The target is a VapC family toxin from Nakamurella aerolata, part of a type II toxin-antitoxin system; the sequence shown may be one domain of it.

Target sequence: MVYLIGGAHPNRQRSQIVLDELVLADTPLATDAEVFQEILHRYGAIDRPDAVQPAFATLEGLVDEVFPIGMTEVRAAKNMMVEGRRVGARAALHVASMRTNDVHRIFTFDRGFDRFLDLDRIA

The site combines a helical stretch carrying Q16, D20, V23 and L24 with another carrying A57, T58 and E60 to L62. Loop residues D26, V63 and D64 and strand residue V66 complete it.

The binder is a nanobody, numbered sequentially along its chain.

Starting design: DVQLQASGGGSVQAGGSLRLSCVASQNISSFAQLGWYRQVPGSQRERVALIFLDRIYYAGSVEGRFTISRDNAKNSIYLQMNNLKPEDSAVYYCRAKKLRAYWGQGTQVTVSS

A model of the two together, with the target as the first chain:
Amino acid sequence: MVYLIGGAHPNRQRSQIVLDELVLADTPLATDAEVFQEILHRYGAIDRPDAVQPAFATLEGLVDEVFPIGMTEVRAAKNMMVEGRRVGARAALHVASMRTNDVHRIFTFDRGFDRFLDLDRIA
Amino acid sequence: DVQLQASGGGSVQAGGSLRLSCVASQNISSFAQLGWYRQVPGSQRERVALIFLDRIYYAGSVEGRFTISRDNAKNSIYLQMNNLKPEDSAVYYCRAKKLRAYWGQGTQVTVSS
Repeated sequence: MVYLIGGAHPNRQRSQIVLDELVLADTPLATDAEVFQEILHRYGAIDRPDAVQPAFATLEGLVDEVFPIGMTEVRAAKNMMVEGRRVGARAALHVASMRTNDVHRIFTFDRGFDRFLDLDRIA
Repeated sequence: DVQLQASGGGSVQAGGSLRLSCVASQNISSFAQLGWYRQVPGSQRERVALIFLDRIYYAGSVEGRFTISRDNAKNSIYLQMNNLKPEDSAVYYCRAKKLRAYWGQGTQVTVSS
């Protein structure tokens, strides 16, 4: 199972190739509710609510699982931010959700995830 | 839930053509994956054609002979099958995926020598 998150994509063409390979291989894909909140926030911030439904549809059509974000994940993220190396809140939430659901592979161009030794980053 | 109704199957001589149709009970524009699969009894269901977002993929055995298309206004997915071969004989299933997969009931295609 491979985890998907939002973020910067320095090579859109490369992103499409990797994603299509995962889909064609029938690789199980997962994400979490925080990614959907990021979509809401992003398009709300630039006054583009019309873009929210297409973005939801794309992600929902792609993944097999959407994991909830509850206080268990939020508390785990808080502990990462307070007790460990400085980690952004969104990254901490995604890592907490991955750990709760025993998912260890992630597709992202964000090298910041390389610091988590229990994760394998695909890019 | 989404219901898919497949039709257009039938019997045809080798070299002939058929067009399959699949009508969805709701708007298909929100689905990231739309496709056609086929199954011969005793075998696993195989992907024949896929529309993934704006990209189209075919199984190697049908590339150049089959064309998948969609008509969002009619909530329909099509498979144009040209130059049919006996090995194309199967039950053909349409599929639409948004978080979960939805399947049509299947339509039989029989190609005789």

Every structure and outcome here is a computed prediction, not a laboratory measurement. Each round makes substitutions in the incumbent, the best design so far.

## Round 1: R55S

Benchmarked against the starting design, R55S ranks far lower for predicted binding. In the binder's CDR2, R55 lies against target Q16 and D20 and forms a salt bridge with D20. Serine, short and uncharged, only grazes D20, and a second salt bridge, from framework R47 to target D26, also disappears. Reach and positive charge seem to matter here.

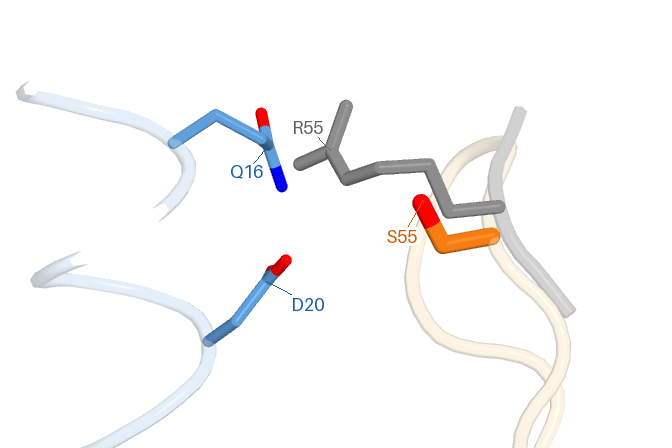
R55S beside target Q16 and D20, with the old side chain gray, the new one orange and target residues blue. Each close-up shows one of several predicted models, with close polar atoms joined by dashes; the description keeps to bonds found in a majority of the models.

## Round 2: A32T/R55Q

The A32T/R55Q variant is expected to bind far less strongly. Binder A32, in CDR1, rests on target G61, and threonine adds bulk there, while glutamine removes the charge facing target D20. No reliable complex is predicted, and the effects cannot be separated.

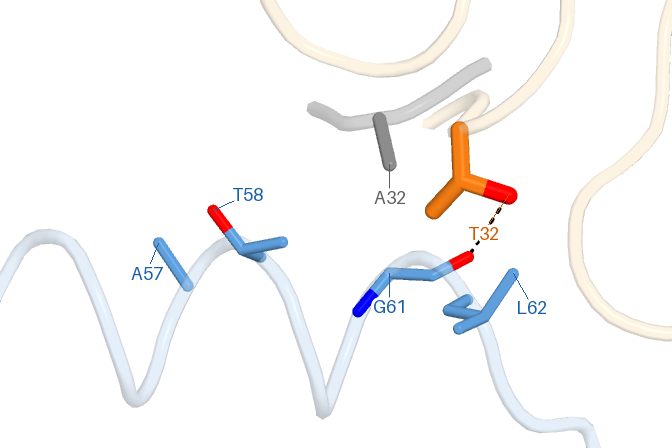
A32T with target A57, T58, G61 and L62.

## Round 3: F52H

With F52H, the binder is predicted to hold the target more loosely. F52, in CDR2, touches target L19, D20, V23 and L62. Histidine gains a hydrogen bond to D20 but loses L62. A polar ring may be a poor match for this largely hydrophobic patch, even with the added bond.

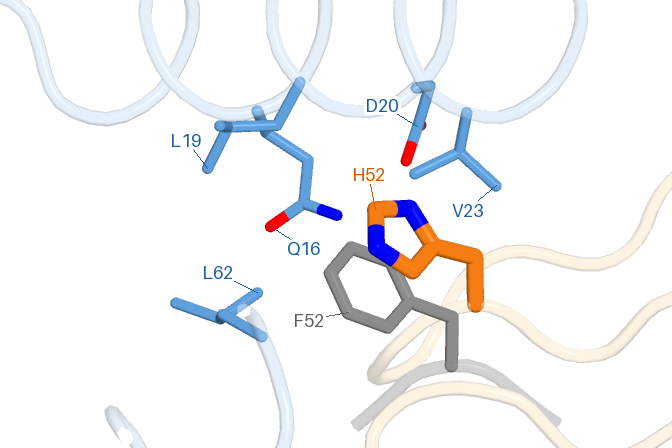
F52H with target Q16, L19, D20, V23 and L62.

## Round 4: L99D

Set against the incumbent, L99D ranks lower for predicted binding. L99, in CDR3, leans on target E60, and their backbones share a hydrogen bond. Aspartate keeps only a faint contact, although binder K97 and K98 gain hydrogen bonds to the backbone of target G61. A carboxylate is plausibly unwelcome near the target's acidic E60, D64 and E65.

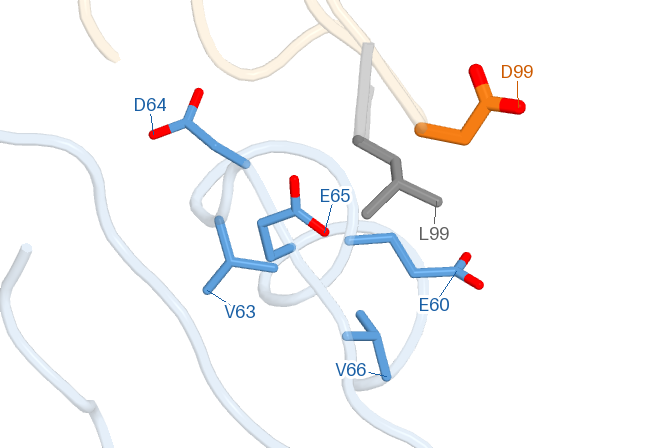
L99D with target E60, V63, D64, E65 and V66.

## Round 5: F52L

The F52L variant is predicted to bind more strongly, and becomes the incumbent. Leucine keeps target D20 and V23 but gives up L19 and L62. In CDR3, K97 gains a hydrogen bond to the backbone of target G61, and L99 reaches target V63 and D64. The smaller hydrophobic side chain may let the rest of the binder settle better.

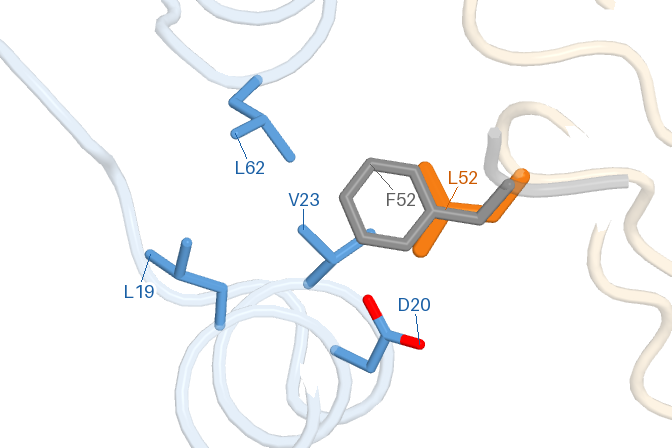
F52L with target L19, D20, V23 and L62.

## Round 6: L52F/R100N

Carrying L52F/R100N, the binder is expected to grip more loosely. Phenylalanine recovers target L19 and L62, but binder Q33 loses its hydrogen bond to the backbone of target G61. CDR3 position 100 has no lasting contact as either residue. The result agrees with round 5, though R100N may contribute.

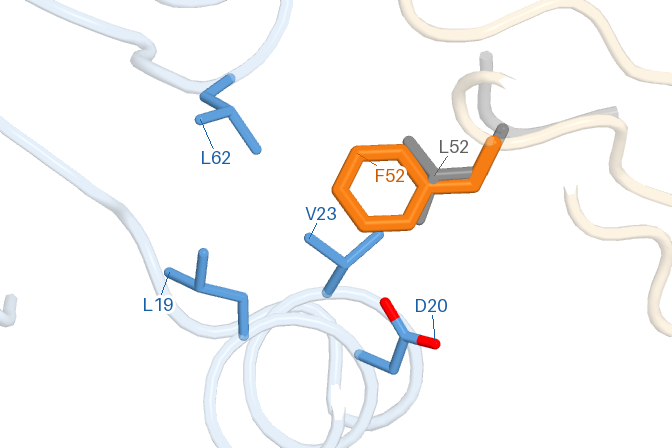
L52F with target L19, D20, V23 and L62.

## Round 7: R55H

Compared with the incumbent, R55H ranks lower for predicted binding. Arginine offers a hydrogen bond to target Q16 and a salt bridge to D20. Histidine still touches Q16 and hydrogen-bonds to D20, but is shorter and mostly neutral. A hydrogen bond apparently cannot replace the ion pair.

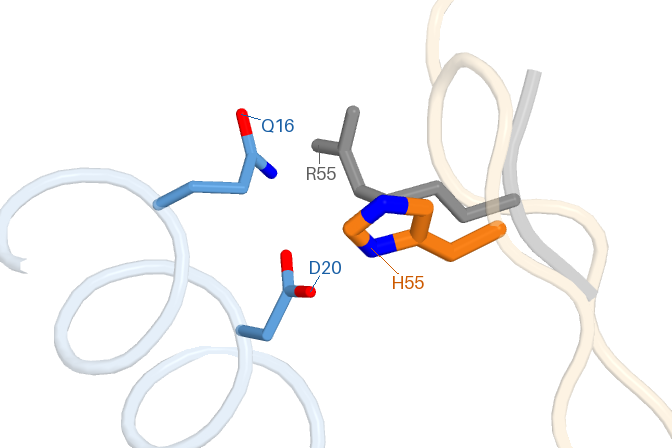
R55H with target Q16 and D20.

## Round 8: L52V

The L52V variant is computed to bind far less strongly. Valine touches the same target residues as leucine, D20 and V23. Yet the hydrogen bonds from binder Q33 and K97 to the target backbone at G61 vanish, as does that from K97 to V63, and new packing elsewhere does not compensate. A shorter, beta-branched side chain may shift how the binder sits.

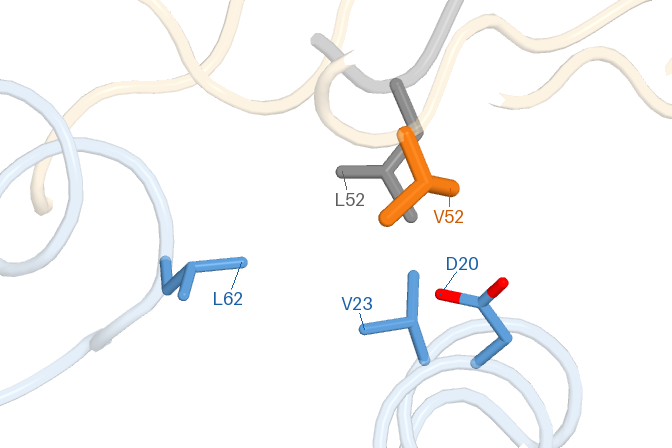
L52V with target D20, V23 and L62.

## Round 9: Q33M/R55L

With Q33M/R55L, the modelled hold on the target is far looser, and no dependable docking emerges. Methionine lacks the amide with which Q33, in CDR1, can bond to the backbone of target G61. Leucine cannot form the salt bridge with target D20. Either loss could be responsible.

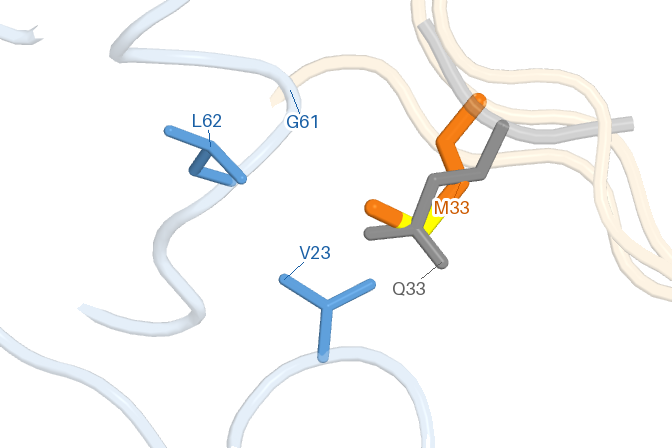
Q33M with target V23, G61 and L62.

## Round 10: L52P/L53F

Benchmarked against the incumbent, L52P/L53F ranks far lower for predicted binding. Binder L52 meets target D20 and V23, and its CDR2 neighbour L53 meets target T58. Proline could distort the loop, while phenylalanine adds bulk. With no trustworthy structure, neither can be blamed individually.

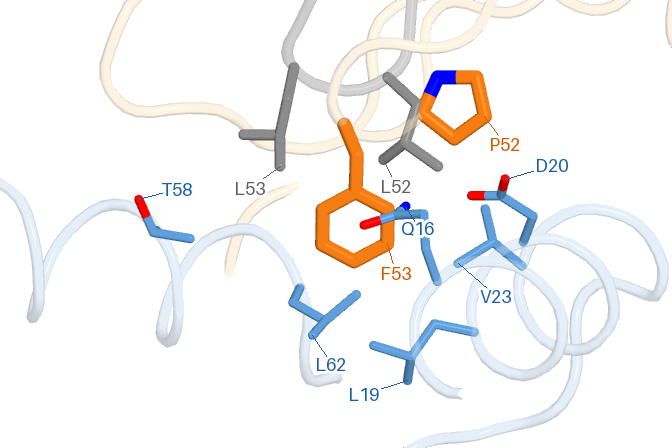
L52P/L53F with target Q16, L19, D20, V23, T58 and L62.

## Round 11: L50F/K98H

The L50F/K98H variant is expected to bind about as strongly, so the incumbent stays. In CDR2, L50 only brushes target V23 and L24, whereas phenylalanine packs against both. Binder K98 shares a backbone hydrogen bond with target G61; histidine instead touches target A57 and E60 and bonds to E60. Binder K97 and L99 each lose contacts, so gains and losses may cancel.

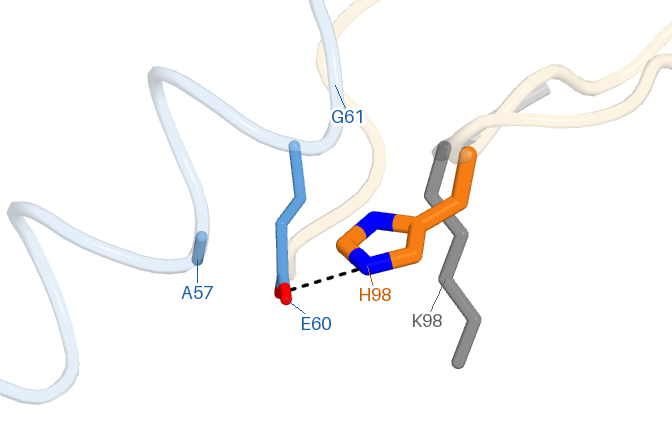
K98H with target A57, E60 and G61.

## Round 12: L52K/L53E

Given L52K/L53E, the binder is predicted to attach far more loosely, with no convincing bound arrangement. Two leucines that touch target D20, V23 and T58 become charged. Lysine could in principle pair with D20, but burying charges against a partly hydrophobic surface is likely costly.

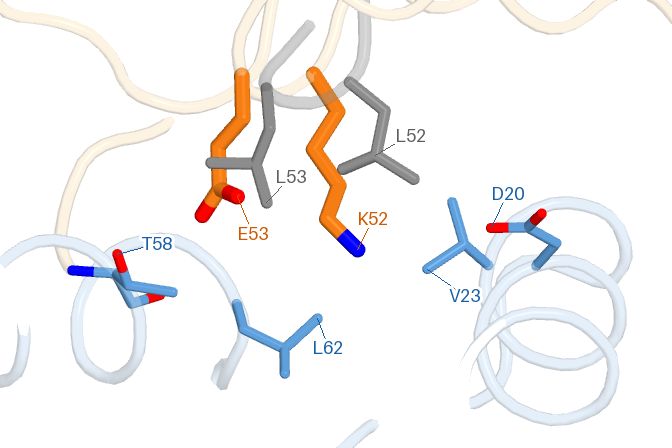
L52K/L53E with target D20, V23, T58 and L62.

## Round 13: L52V/Y57V

Next to the incumbent, L52V/Y57V ranks far lower for predicted binding, and its placement is uncertain. Y57, in the binder's CDR2, covers target D20 and L24 and hydrogen-bonds to D20; valine has neither its ring nor its hydroxyl. Since L52V alone is already very unfavorable, this says little about Y57V.

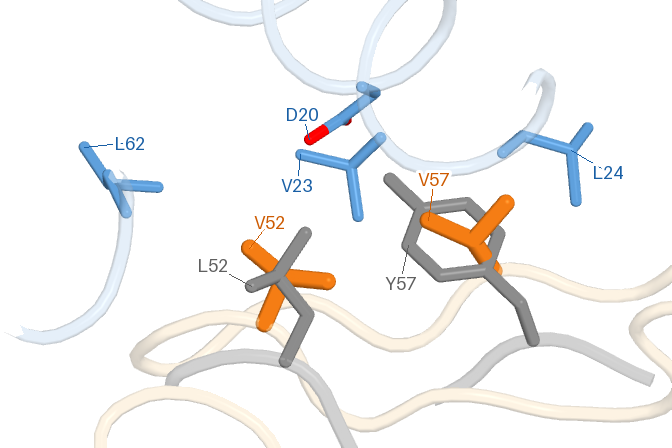
L52V/Y57V with target D20, V23, L24 and L62.

## Round 14: S30N/L53F

The S30N/L53F variant is predicted to bind more strongly, and becomes the incumbent. Position 30, in CDR1, has no persistent contact before or after. Binder F53 keeps target T58 and adds L62. Binder R47 and K97 gain hydrogen bonds to the target backbone at V23 and E60 respectively, while K97 loses its salt bridge to target D64 and L99 its backbone bond to E60. The ring's wider hydrophobic contact is a plausible cause, but neither substitution is tested alone.

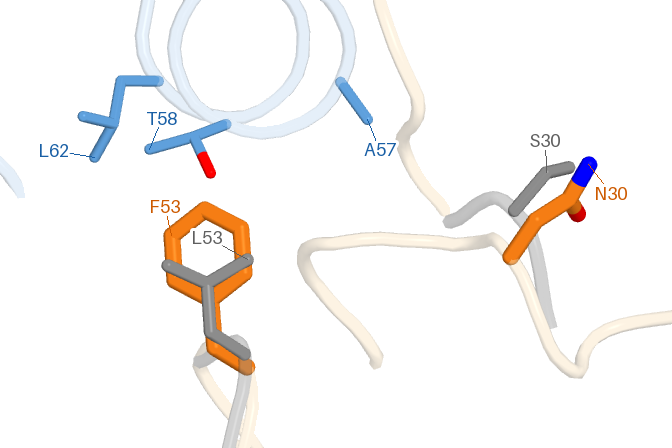
S30N/L53F with target A57, T58 and L62.

## Round 15: Y57F/K98R

With Y57F/K98R, the binder is expected to hold the target about as tightly, and the incumbent stays. Phenylalanine loses the hydrogen bond to target D20 but still covers D20 and L24. At binder position 98, arginine, like lysine, only skims target E60 and G61. The ring at binder position 57 seems to matter more than the hydroxyl, unless K98R masks a loss.

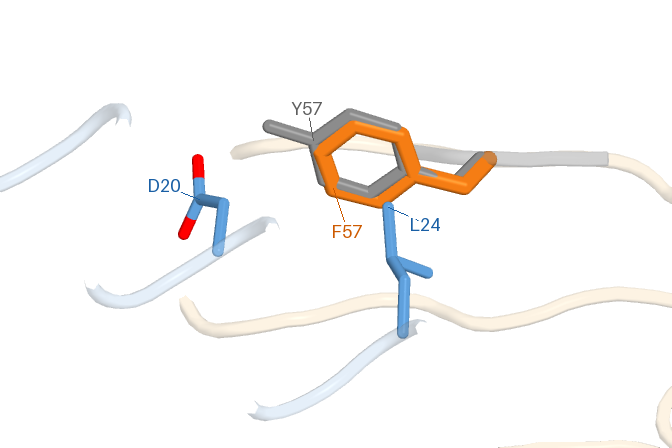
Y57F with target D20 and L24.

## Round 16: L52F

Benchmarked against the incumbent, L52F ranks far lower for predicted binding. Phenylalanine adds target L62 to leucine's contacts with D20 and V23. Binder K97 loses its hydrogen bond to the backbone of target E60, while L99 regains one. Binder F53 already touches L62, so a second ring may crowd the patch, though the contacts alone do not explain so large a drop.

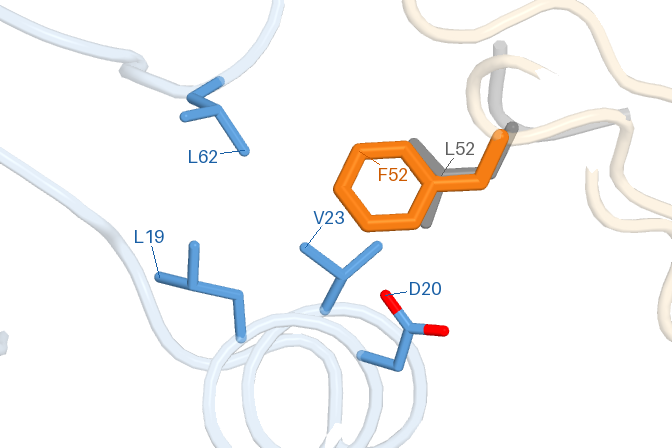
L52F with target L19, D20, V23 and L62.

## Round 17: Y57E

The Y57E variant is computed to bind far less strongly. Glutamate retains target L24 but loses both the packing and the hydrogen bond with D20. Removing the ring and placing a negative charge near that aspartate are both likely to hurt.

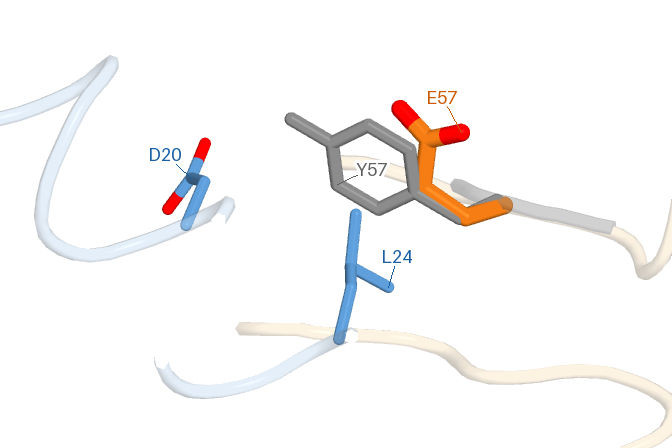
Y57E with target D20 and L24.

## What the target wants

The best design is that of round 14, carrying S30N/F52L/L53F and predicted to bind far better than the start.

Final design: DVQLQASGGGSVQAGGSLRLSCVASQNISNFAQLGWYRQVPGSQRERVALILFDRIYYAGSVEGRFTISRDNAKNSIYLQMNNLKPEDSAVYYCRAKKLRAYWGQGTQVTVSS

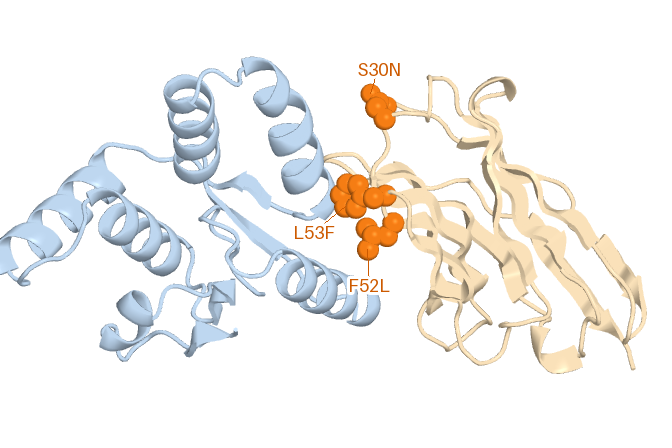
The whole final complex, with the target pale blue, the binder pale orange and side chains that differ from the start as orange spheres.

The predictions favor a binder whose CDR2 carries the interface. Position 55 is best as arginine, pairing with target D20 and bonding to Q16. Position 52 prefers leucine against target D20 and V23, over both larger phenylalanine and smaller valine. Position 57 appears to need an aromatic ring over target D20 and L24, perhaps without the hydroxyl. Phenylalanine at 53, tested successfully only alongside S30N, spans target T58 and L62.

Around this core, the modelled complex keeps binder R47 paired with target D26, binder A32 against target G61, and binder Q33 and K97 bonded to the target backbone around G61. Binder L99 rests on target E60, while position 98 appears tolerant.

The predictions disfavor acidic residues at binder positions 57 and 99, loss of the charge at 55, and histidine at 52, as well as paired changes that bring proline or charges into 52 and 53. Extra local contacts are no guarantee of improvement, particularly when hydrogen bonds to the target backbone are lost elsewhere.